Q: The target is a guanylate kinase-like domain-containing protein from Vairimorpha, possibly just one domain of it: MYVIFTGPSGSGKTSIIRYLVKNYNLLLSVSYTTRQKREGEVDGIDYFFISKQEFSNKIDNNELEEYTYFNGNFYGTPKNDIENLILDLEYEGVTYFHYNKKDCILIYIDVDIQILVDRLVSRGTDEQELRNRMDKYSKYEELKKIIPFDFIVDNNGEFNSSVKILVDFLKNKNIIYCL

The starting binder is a nanobody, numbered sequentially along its chain: EVQLVESGGGLVQPGGSLRLSCAASGRDTEFVAMAWFRQAPGQEREFVAGIDWTGKRILYADSVRGRFTNSRDNSKNTLYLQMNSLRAEDTAVYYCAAAYIGGPNFKFIEEEMYYWGQGTLVTVSS

A model of the two together, with the target as the first chain:
Amino acid sequence: MYVIFTGPSGSGKTSIIRYLVKNYNLLLSVSYTTRQKREGEVDGIDYFFISKQEFSNKIDNNELEEYTYFNGNFYGTPKNDIENLILDLEYEGVTYFHYNKKDCILIYIDVDIQILVDRLVSRGTDEQELRNRMDKYSKYEELKKIIPFDFIVDNNGEFNSSVKILVDFLKNKNIIYCL
Amino acid sequence: EVQLVESGGGLVQPGGSLRLSCAASGRDTEFVAMAWFRQAPGQEREFVAGIDWTGKRILYADSVRGRFTNSRDNSKNTLYLQMNSLRAEDTAVYYCAAAYIGGPNFKFIEEEMYYWGQGTLVTVSS
Repeated sequence: MYVIFTGPSGSGKTSIIRYLVKNYNLLLSVSYTTRQKREGEVDGIDYFFISKQEFSNKIDNNELEEYTYFNGNFYGTPKNDIENLILDLEYEGVTYFHYNKKDCILIYIDVDIQILVDRLVSRGTDEQELRNRMDKYSKYEELKKIIPFDFIVDNNGEFNSSVKILVDFLKNKNIIYCL
Repeated sequence: EVQLVESGGGLVQPGGSLRLSCAASGRDTEFVAMAWFRQAPGQEREFVAGIDWTGKRILYADSVRGRFTNSRDNSKNTLYLQMNSLRAEDTAVYYCAAAYIGGPNFKFIEEEMYYWGQGTLVTVSS
């Protein structure tokens, strides 16, 4: 079973996932990519950095759940048997898994548009990038209406409060344990 | 933002042929999944044909199988539909649709297609 997290950029999703991986026995899926490793990245942690030929072979051998093509490079989610593996997906990925894989837990990290805009502006986001993220926010709002998420995390307030509610949900689903 | 623009529609006699094109322009034009849908007057929009990035996974609606050929040119970010042996029931507005994601189980349903063109009219009439 996959545990799928989604939400607009700036929602705090990455911080929540990082907290869960650090403090509980959960793993984050490591994607394959054909782009070159950047300085500071670690093979097998940030991505599995592979050739275009190797990626093509994984498509042909049905070793991927899904794949995307972006900026001249492929990205793909490996098929995996690890129980309760975390996937961090954008709205198209969530839609794909919802319609095509029935044993997923879908979690939405929710933030109000004004809070998201304030966070992006305070980071010095340029006008074009802000517009692009606002367009993506609209797609996430539609996704929230049409996909029956198993849980929606209100992350407008304090981080620790949001995480506590999420952890209680995950415990009730027997996804995580106090070890 | 990316835009999809269909062309090649028009009036054709039964038994004739048309070739539709759908060009992606703007930013981030590299789609993994692309498809044709159509909507006849008074009907719901229906799937016609879908194709993934590899060109190896091609799906057709039963009503067009053997008459229509779906193809794509990734170097031009363009989707094509060759329509042969056209019938009156093929009269519709034809829409290009696309998504940045694909996979072995991608169904080409409207809920999976996030980007849509404005459509091009095909009329099959004597």

Where do they meet?

A: All structures and binding outcomes here come from computation, not measurement. The site spans the target's strand from E65 to Y69, nearby F74, and helices carrying K52 to D60 and E92 to N100. The binder's CDR1 lies against target Y67 to Y69, CDR2 reaches D60 and F74, and CDR3 runs along the strand and across to Y96 and Y99.

Q: Call the best design so far the parent. What does D to N at position 52, in CDR2, do?

A: It is predicted to strengthen binding, and this mutant becomes the parent. The aspartate hydrogen-bonded to target Y67, whereas the asparagine only grazes Y67 and I59. Binder W53 gains contact with target I59, and CDR1 contacts shift. Shedding a charge near these hydrophobic side chains may be worth more than the bond.

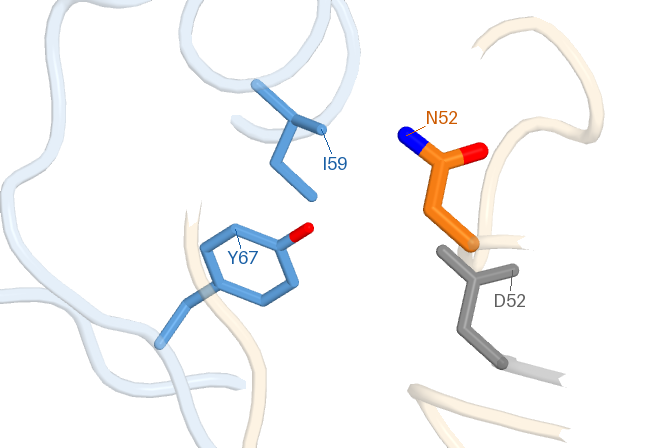
D to N at binder position 52, with the old side chain gray, the new one orange, and target I59 and Y67 blue. Here and below, any dashes link polar atoms that lie close in one sampled model; a bond that most other predictions lack is treated as absent in the text.

Q: What about D to E at position 28, in CDR1, with G to F at 103, in CDR3?

A: The mutant is far inferior by the score, with no reliable binding arrangement. In the parent, D28 rests against target Y69, and G103 skims target E65 to Y67 and Y96. A phenyl ring may not fit there, but the mutations cannot be separated.

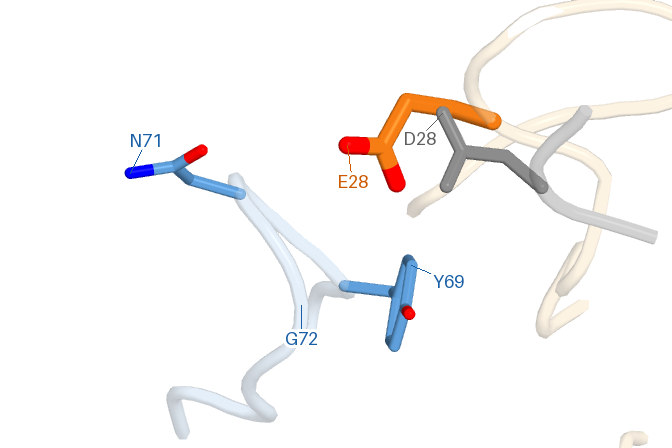
D to E at binder position 28, with target Y69, N71 and G72.

Q: And I to L at position 101 with G to F at 102, both in CDR3?

A: The pair is predicted to bind worse. Leucine keeps the isoleucine's contacts with target E66, T68, E92 and Y96. Phenylalanine keeps the glycine's backbone hydrogen bond to target Y67 and also leans on that residue. However, CDR2 loses contacts with target S56, I59 and D60, suggesting a shift in how the binder sits.

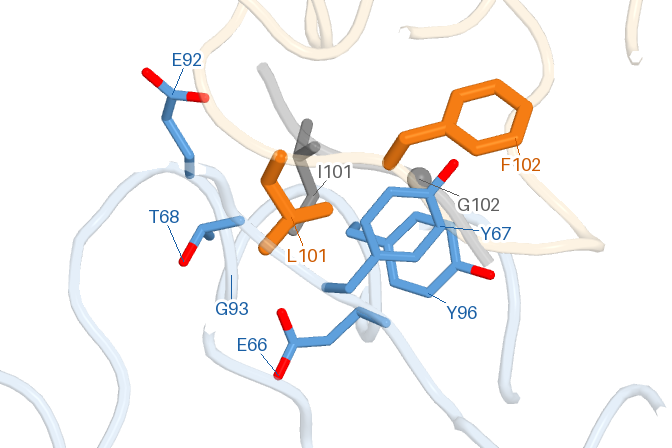
I to L at binder position 101 and G to F at 102, with target residues including Y67, E92 and Y96.

Q: How does G to Y at position 102 fare alone?

A: It is predicted to weaken binding greatly. The backbone bond to target Y67 survives and the ring adds contact, but binder D28, W53 and T54 lose their contacts with target Y69, I59 and S56, respectively. Extra bulk here seems to lever the other loops away.

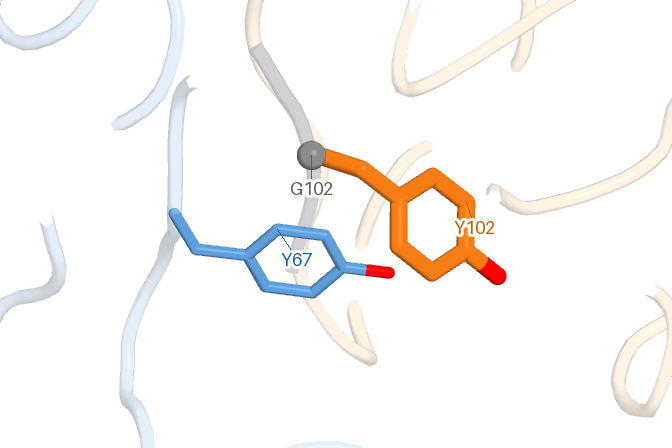
G to Y at binder position 102, with target Y67.

Q: What happens with T to S at position 54, in CDR2, and G to L at 103?

A: Predicted binding is much worse, and the binder's placement becomes uncertain. The parent's T54 touches target S56 and I59 and hydrogen-bonds to D60. Serine keeps the hydroxyl but drops a methyl, while leucine fills space that glycine left open. Either could be responsible.

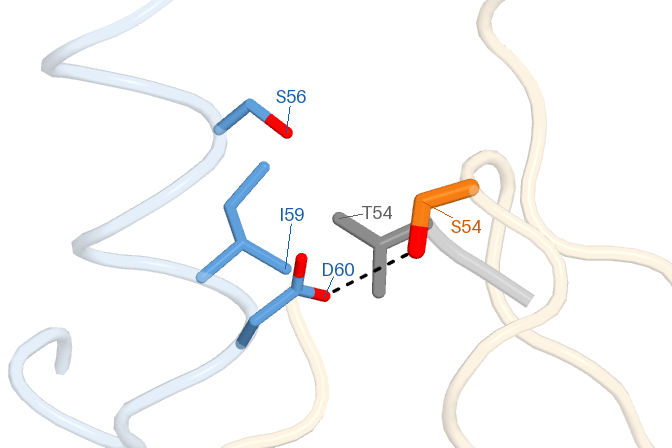
T to S at binder position 54, with target S56, I59 and D60.

Q: And T to R at position 54 with G to A at 102?

A: This mutant is far inferior by the score and has no dependable docked structure. Arginine could in principle pair with target D60, but it is much longer than threonine. Alanine adds a methyl where the backbone meets target Y67. Their effects are not distinguishable.

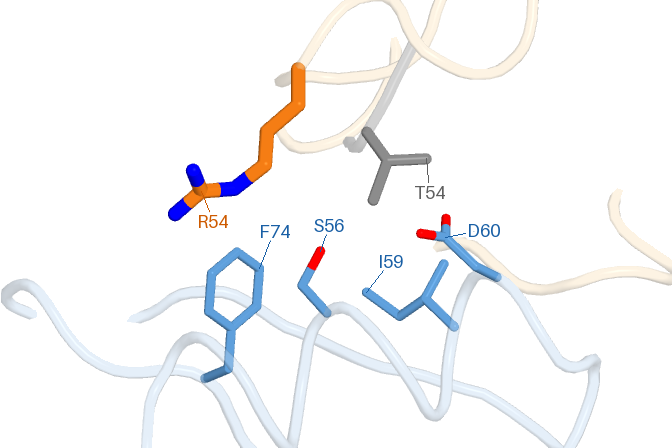
T to R at binder position 54, with target S56, I59, D60 and F74.

Q: In CDR1, what about E to D at position 30 and V to P at 32?

A: The mutant is predicted to bind better and becomes the parent. The shorter D30 keeps the salt bridge to target K52 and the contact with Y69, adding a hydrogen bond to Y69 and contact with F74. Valine touched target Y67 and F74, while proline lies along Y67, T68 and Y69 and may stiffen the loop. Binder D28 and W53 also gain hydrogen bonds, to the target's G72 backbone and S56. The credit belongs to the pair.

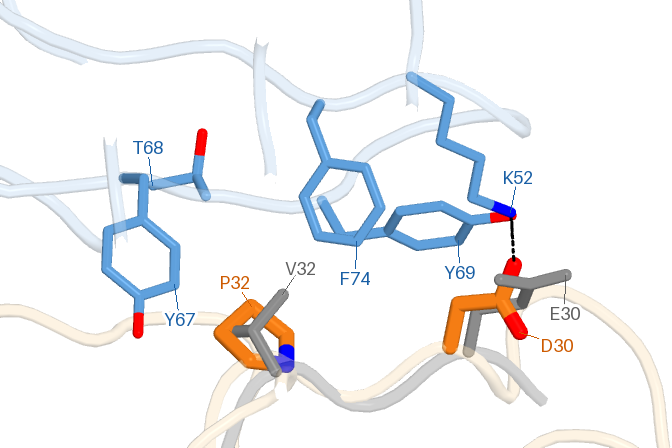
E to D at binder position 30 and V to P at 32, with target K52, Y67, T68, Y69 and F74.

Q: What does G to I at position 103 do by itself?

A: It is predicted to weaken binding sharply. Isoleucine presses against target Y96, which glycine only skimmed, but binder N105 loses its backbone hydrogen bond to Y96 and F106 loses contact with it. The side chain apparently displaces its own neighbors.

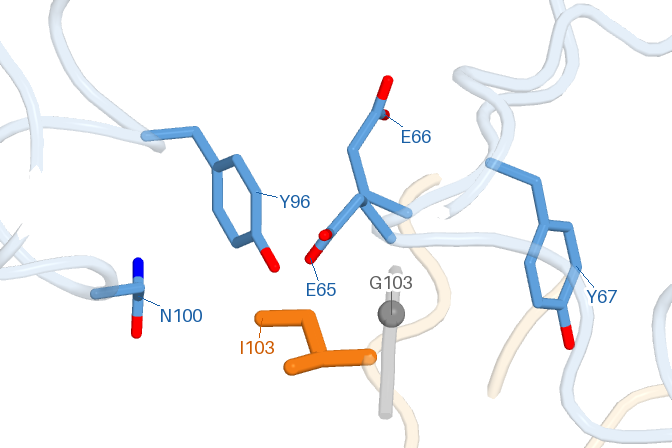
G to I at binder position 103, with target residues including E66, Y67 and Y96.

Q: And I to P at position 101 with G to D at 103?

A: By the score it is far inferior, and no trustworthy complex emerges. Proline constrains the backbone where isoleucine sat among target E66, T68, E92 and Y96. Aspartate would bring negative charge near target E65 and E66, a plausible but unisolated cause.

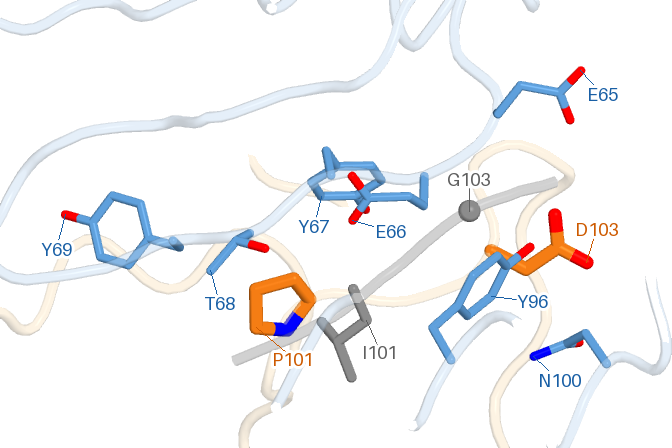
I to P at binder position 101 and G to D at 103, with target residues including E65, E66 and Y96.

Q: What if I to P at position 101 comes with I to S at 109, further along CDR3?

A: Predicted binding is about the same, so the parent stays. Proline holds on to target E92 and Y96 but not E66 or T68, and serine gives up the contact with target Y99. Proline's tolerance here points toward aspartate as the previous mutant's problem.

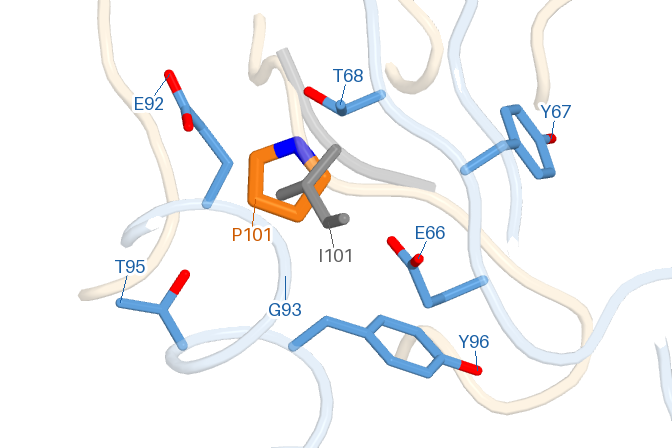
I to P at binder position 101, with target residues including T68, E92 and Y96.

Q: And I to K at position 109 alone?

A: It is level with the parent by the score and is not kept. Lysine makes no lasting contact with the target, so the isoleucine's contact with target Y99 seems dispensable.

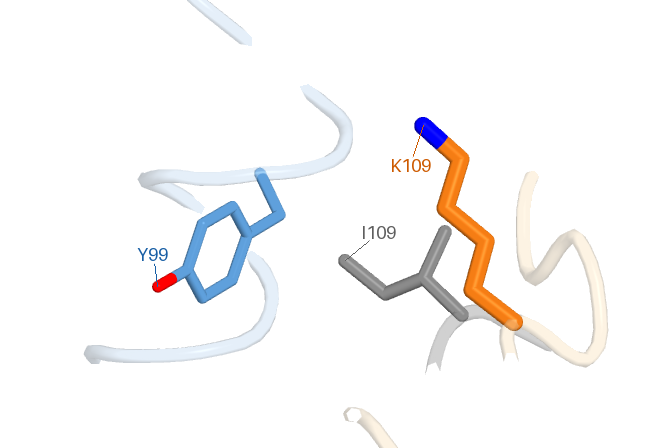
I to K at binder position 109, with target Y99.

Q: How about I to V at position 101 with G to W at 103?

A: The mutant is predicted to bind far worse. Valine touches target T68 and E92 but not E66 or Y96. Tryptophan leans on Y96 while binder N105 and F106 let go of it. This repeats the pattern of isoleucine at 103, implicating the tryptophan.

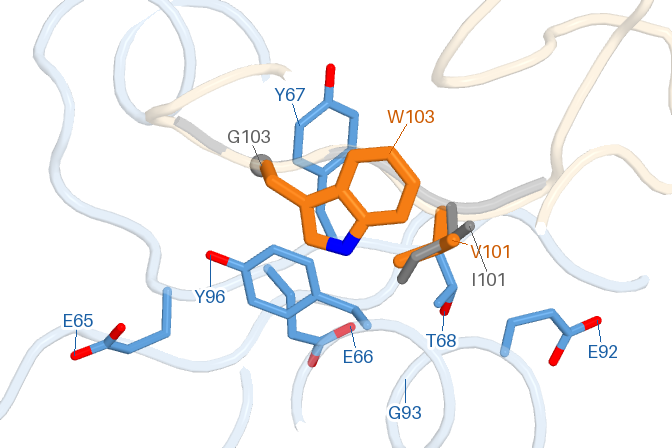
I to V at binder position 101 and G to W at 103, with target residues including T68, E92 and Y96.

Q: What does K to H at position 56, in CDR2, do?

A: Predicted binding is essentially unchanged, and lysine stays. Its salt bridge to target D60 becomes a hydrogen bond from histidine, so a polar partner may suffice without a full positive charge.

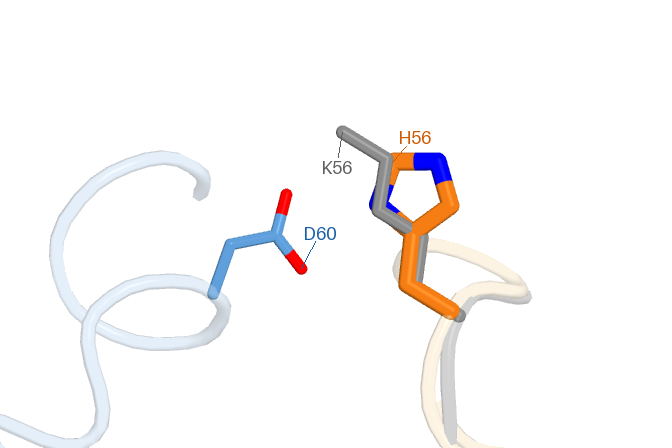
K to H at binder position 56, with target D60.

Q: And W to F at position 53, also in CDR2?

A: The mutant is comparable by the score, so tryptophan remains. Phenylalanine keeps contact with target F74 but loses K52, I59 and the hydrogen bond to S56. Binder P32 gains a backbone bond to target Y67, which may compensate.

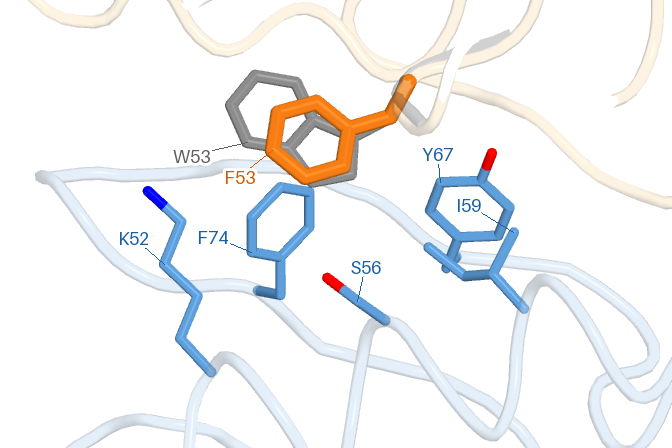
W to F at binder position 53, with target residues including S56, I59 and F74.

Q: What about P to L at position 32?

A: It is predicted to weaken binding. Leucine covers target Y67 to Y69, as proline did, and reaches F74 too. Yet binder D30 loses its hydrogen bond to target Y69, and I101 its contact with E66. Other bonds form, so contacts alone don't settle it, but compact proline may shape the loop better.

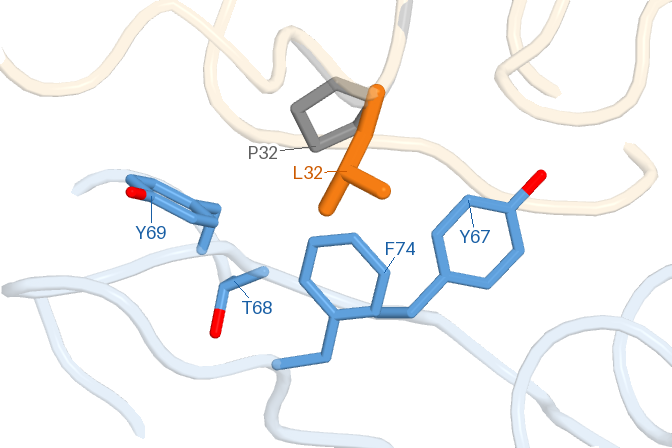
P to L at binder position 32, with target Y67, T68, Y69 and F74.

Q: And T to D at position 54?

A: This mutant is inferior by the score. Threonine hydrogen-bonded to target D60, whereas aspartate puts a like charge beside it and probably repels it. Contact with target I59 remains, but both this position and binder W53 lose their hold on target S56.

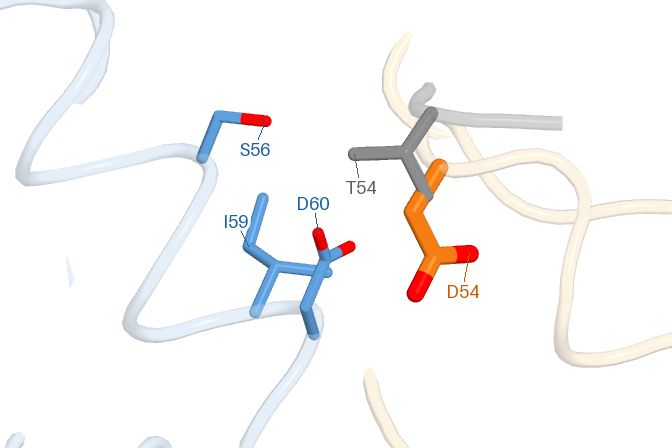
T to D at binder position 54, with target S56, I59 and D60.

Q: What follows from D to I at position 28 with G to I at 102?

A: Binding is predicted to be much worse, with no convincing placement. Isoleucine cannot make the aspartate's hydrogen bond to the target's G72 backbone, and at 102 it could crowd target Y67. Both may contribute.

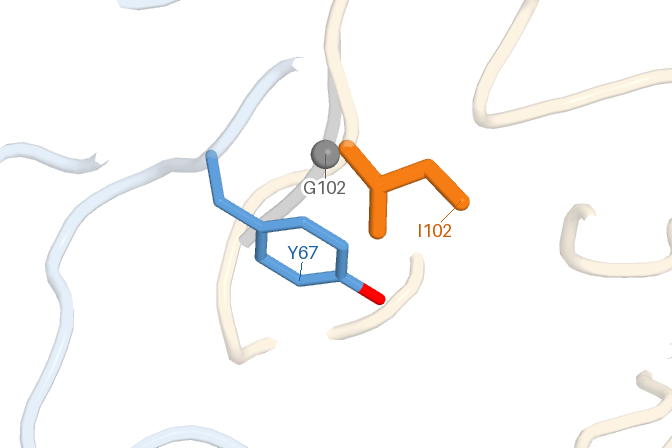
G to I at binder position 102, with target Y67.

Q: And I to V at position 101 with E to Q at 112, in CDR3?

A: The mutant is superior by the score and becomes the parent. Valine retains target T68, E92 and Y96 while releasing E66. Glutamine rests on target Y99 as glutamate did, and binder N105 gains a backbone bond to target N100. A smaller side chain or one less negative charge could help, but neither mutation is isolated.

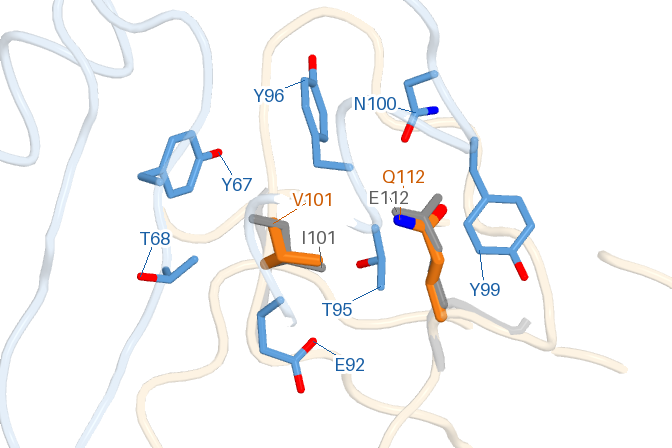
I to V at binder position 101 and E to Q at 112, with target residues including T68, Y96, Y99 and N100.

Q: Which design is best overall?

A: That last mutant, which is predicted to bind far better than the start, with a confidently modelled interface. It carries D30, P32, N52, V101 and Q112: EVQLVESGGGLVQPGGSLRLSCAASGRDTDFPAMAWFRQAPGQEREFVAGINWTGKRILYADSVRGRFTNSRDNSKNTLYLQMNSLRAEDTAVYYCAAAYVGGPNFKFIEEQMYYWGQGTLVTVSS

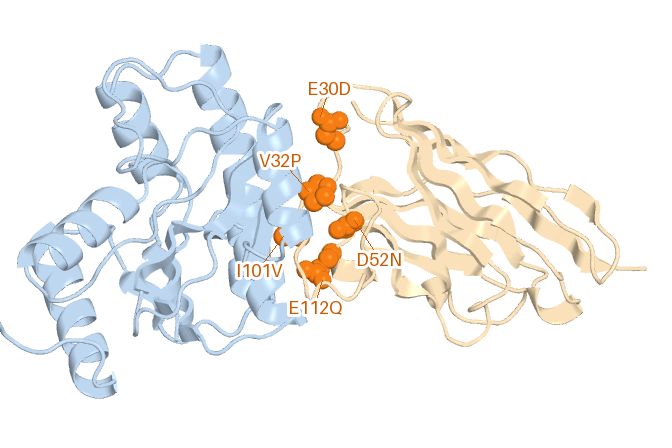
The final complex, with the target pale blue, the binder pale orange, and side chains that differ from the start as orange spheres.

Q: What does this target want from a binder?

A: The predictions favor a CDR3 that lies close along the target's strand, with binder Y100 and G102 making backbone bonds to target Y69 and Y67. Glycine is favored at 102 and 103, since every mutant replacing either fares worse, though often with a second mutation. A compact nonpolar residue suits 101, and binder N105 and F106 should keep their hold on target Y96.

In CDR1, they favor D30 with P32, facing target K52 and Y67 to Y69, while binder D28 bonds to the target's G72 backbone. In CDR2, they favor neutral asparagine at 52, an aromatic ring at 53 against target F74, and threonine at 54 with lysine or histidine at 56 to engage target D60. Binder position 109 is tolerant, and neutral glutamine at 112 is favored alongside V101.

They disfavor negative charge beside target D60, leucine at binder position 32, and above all bulk at 102 or 103, where a new contact tends to come at the expense of existing ones.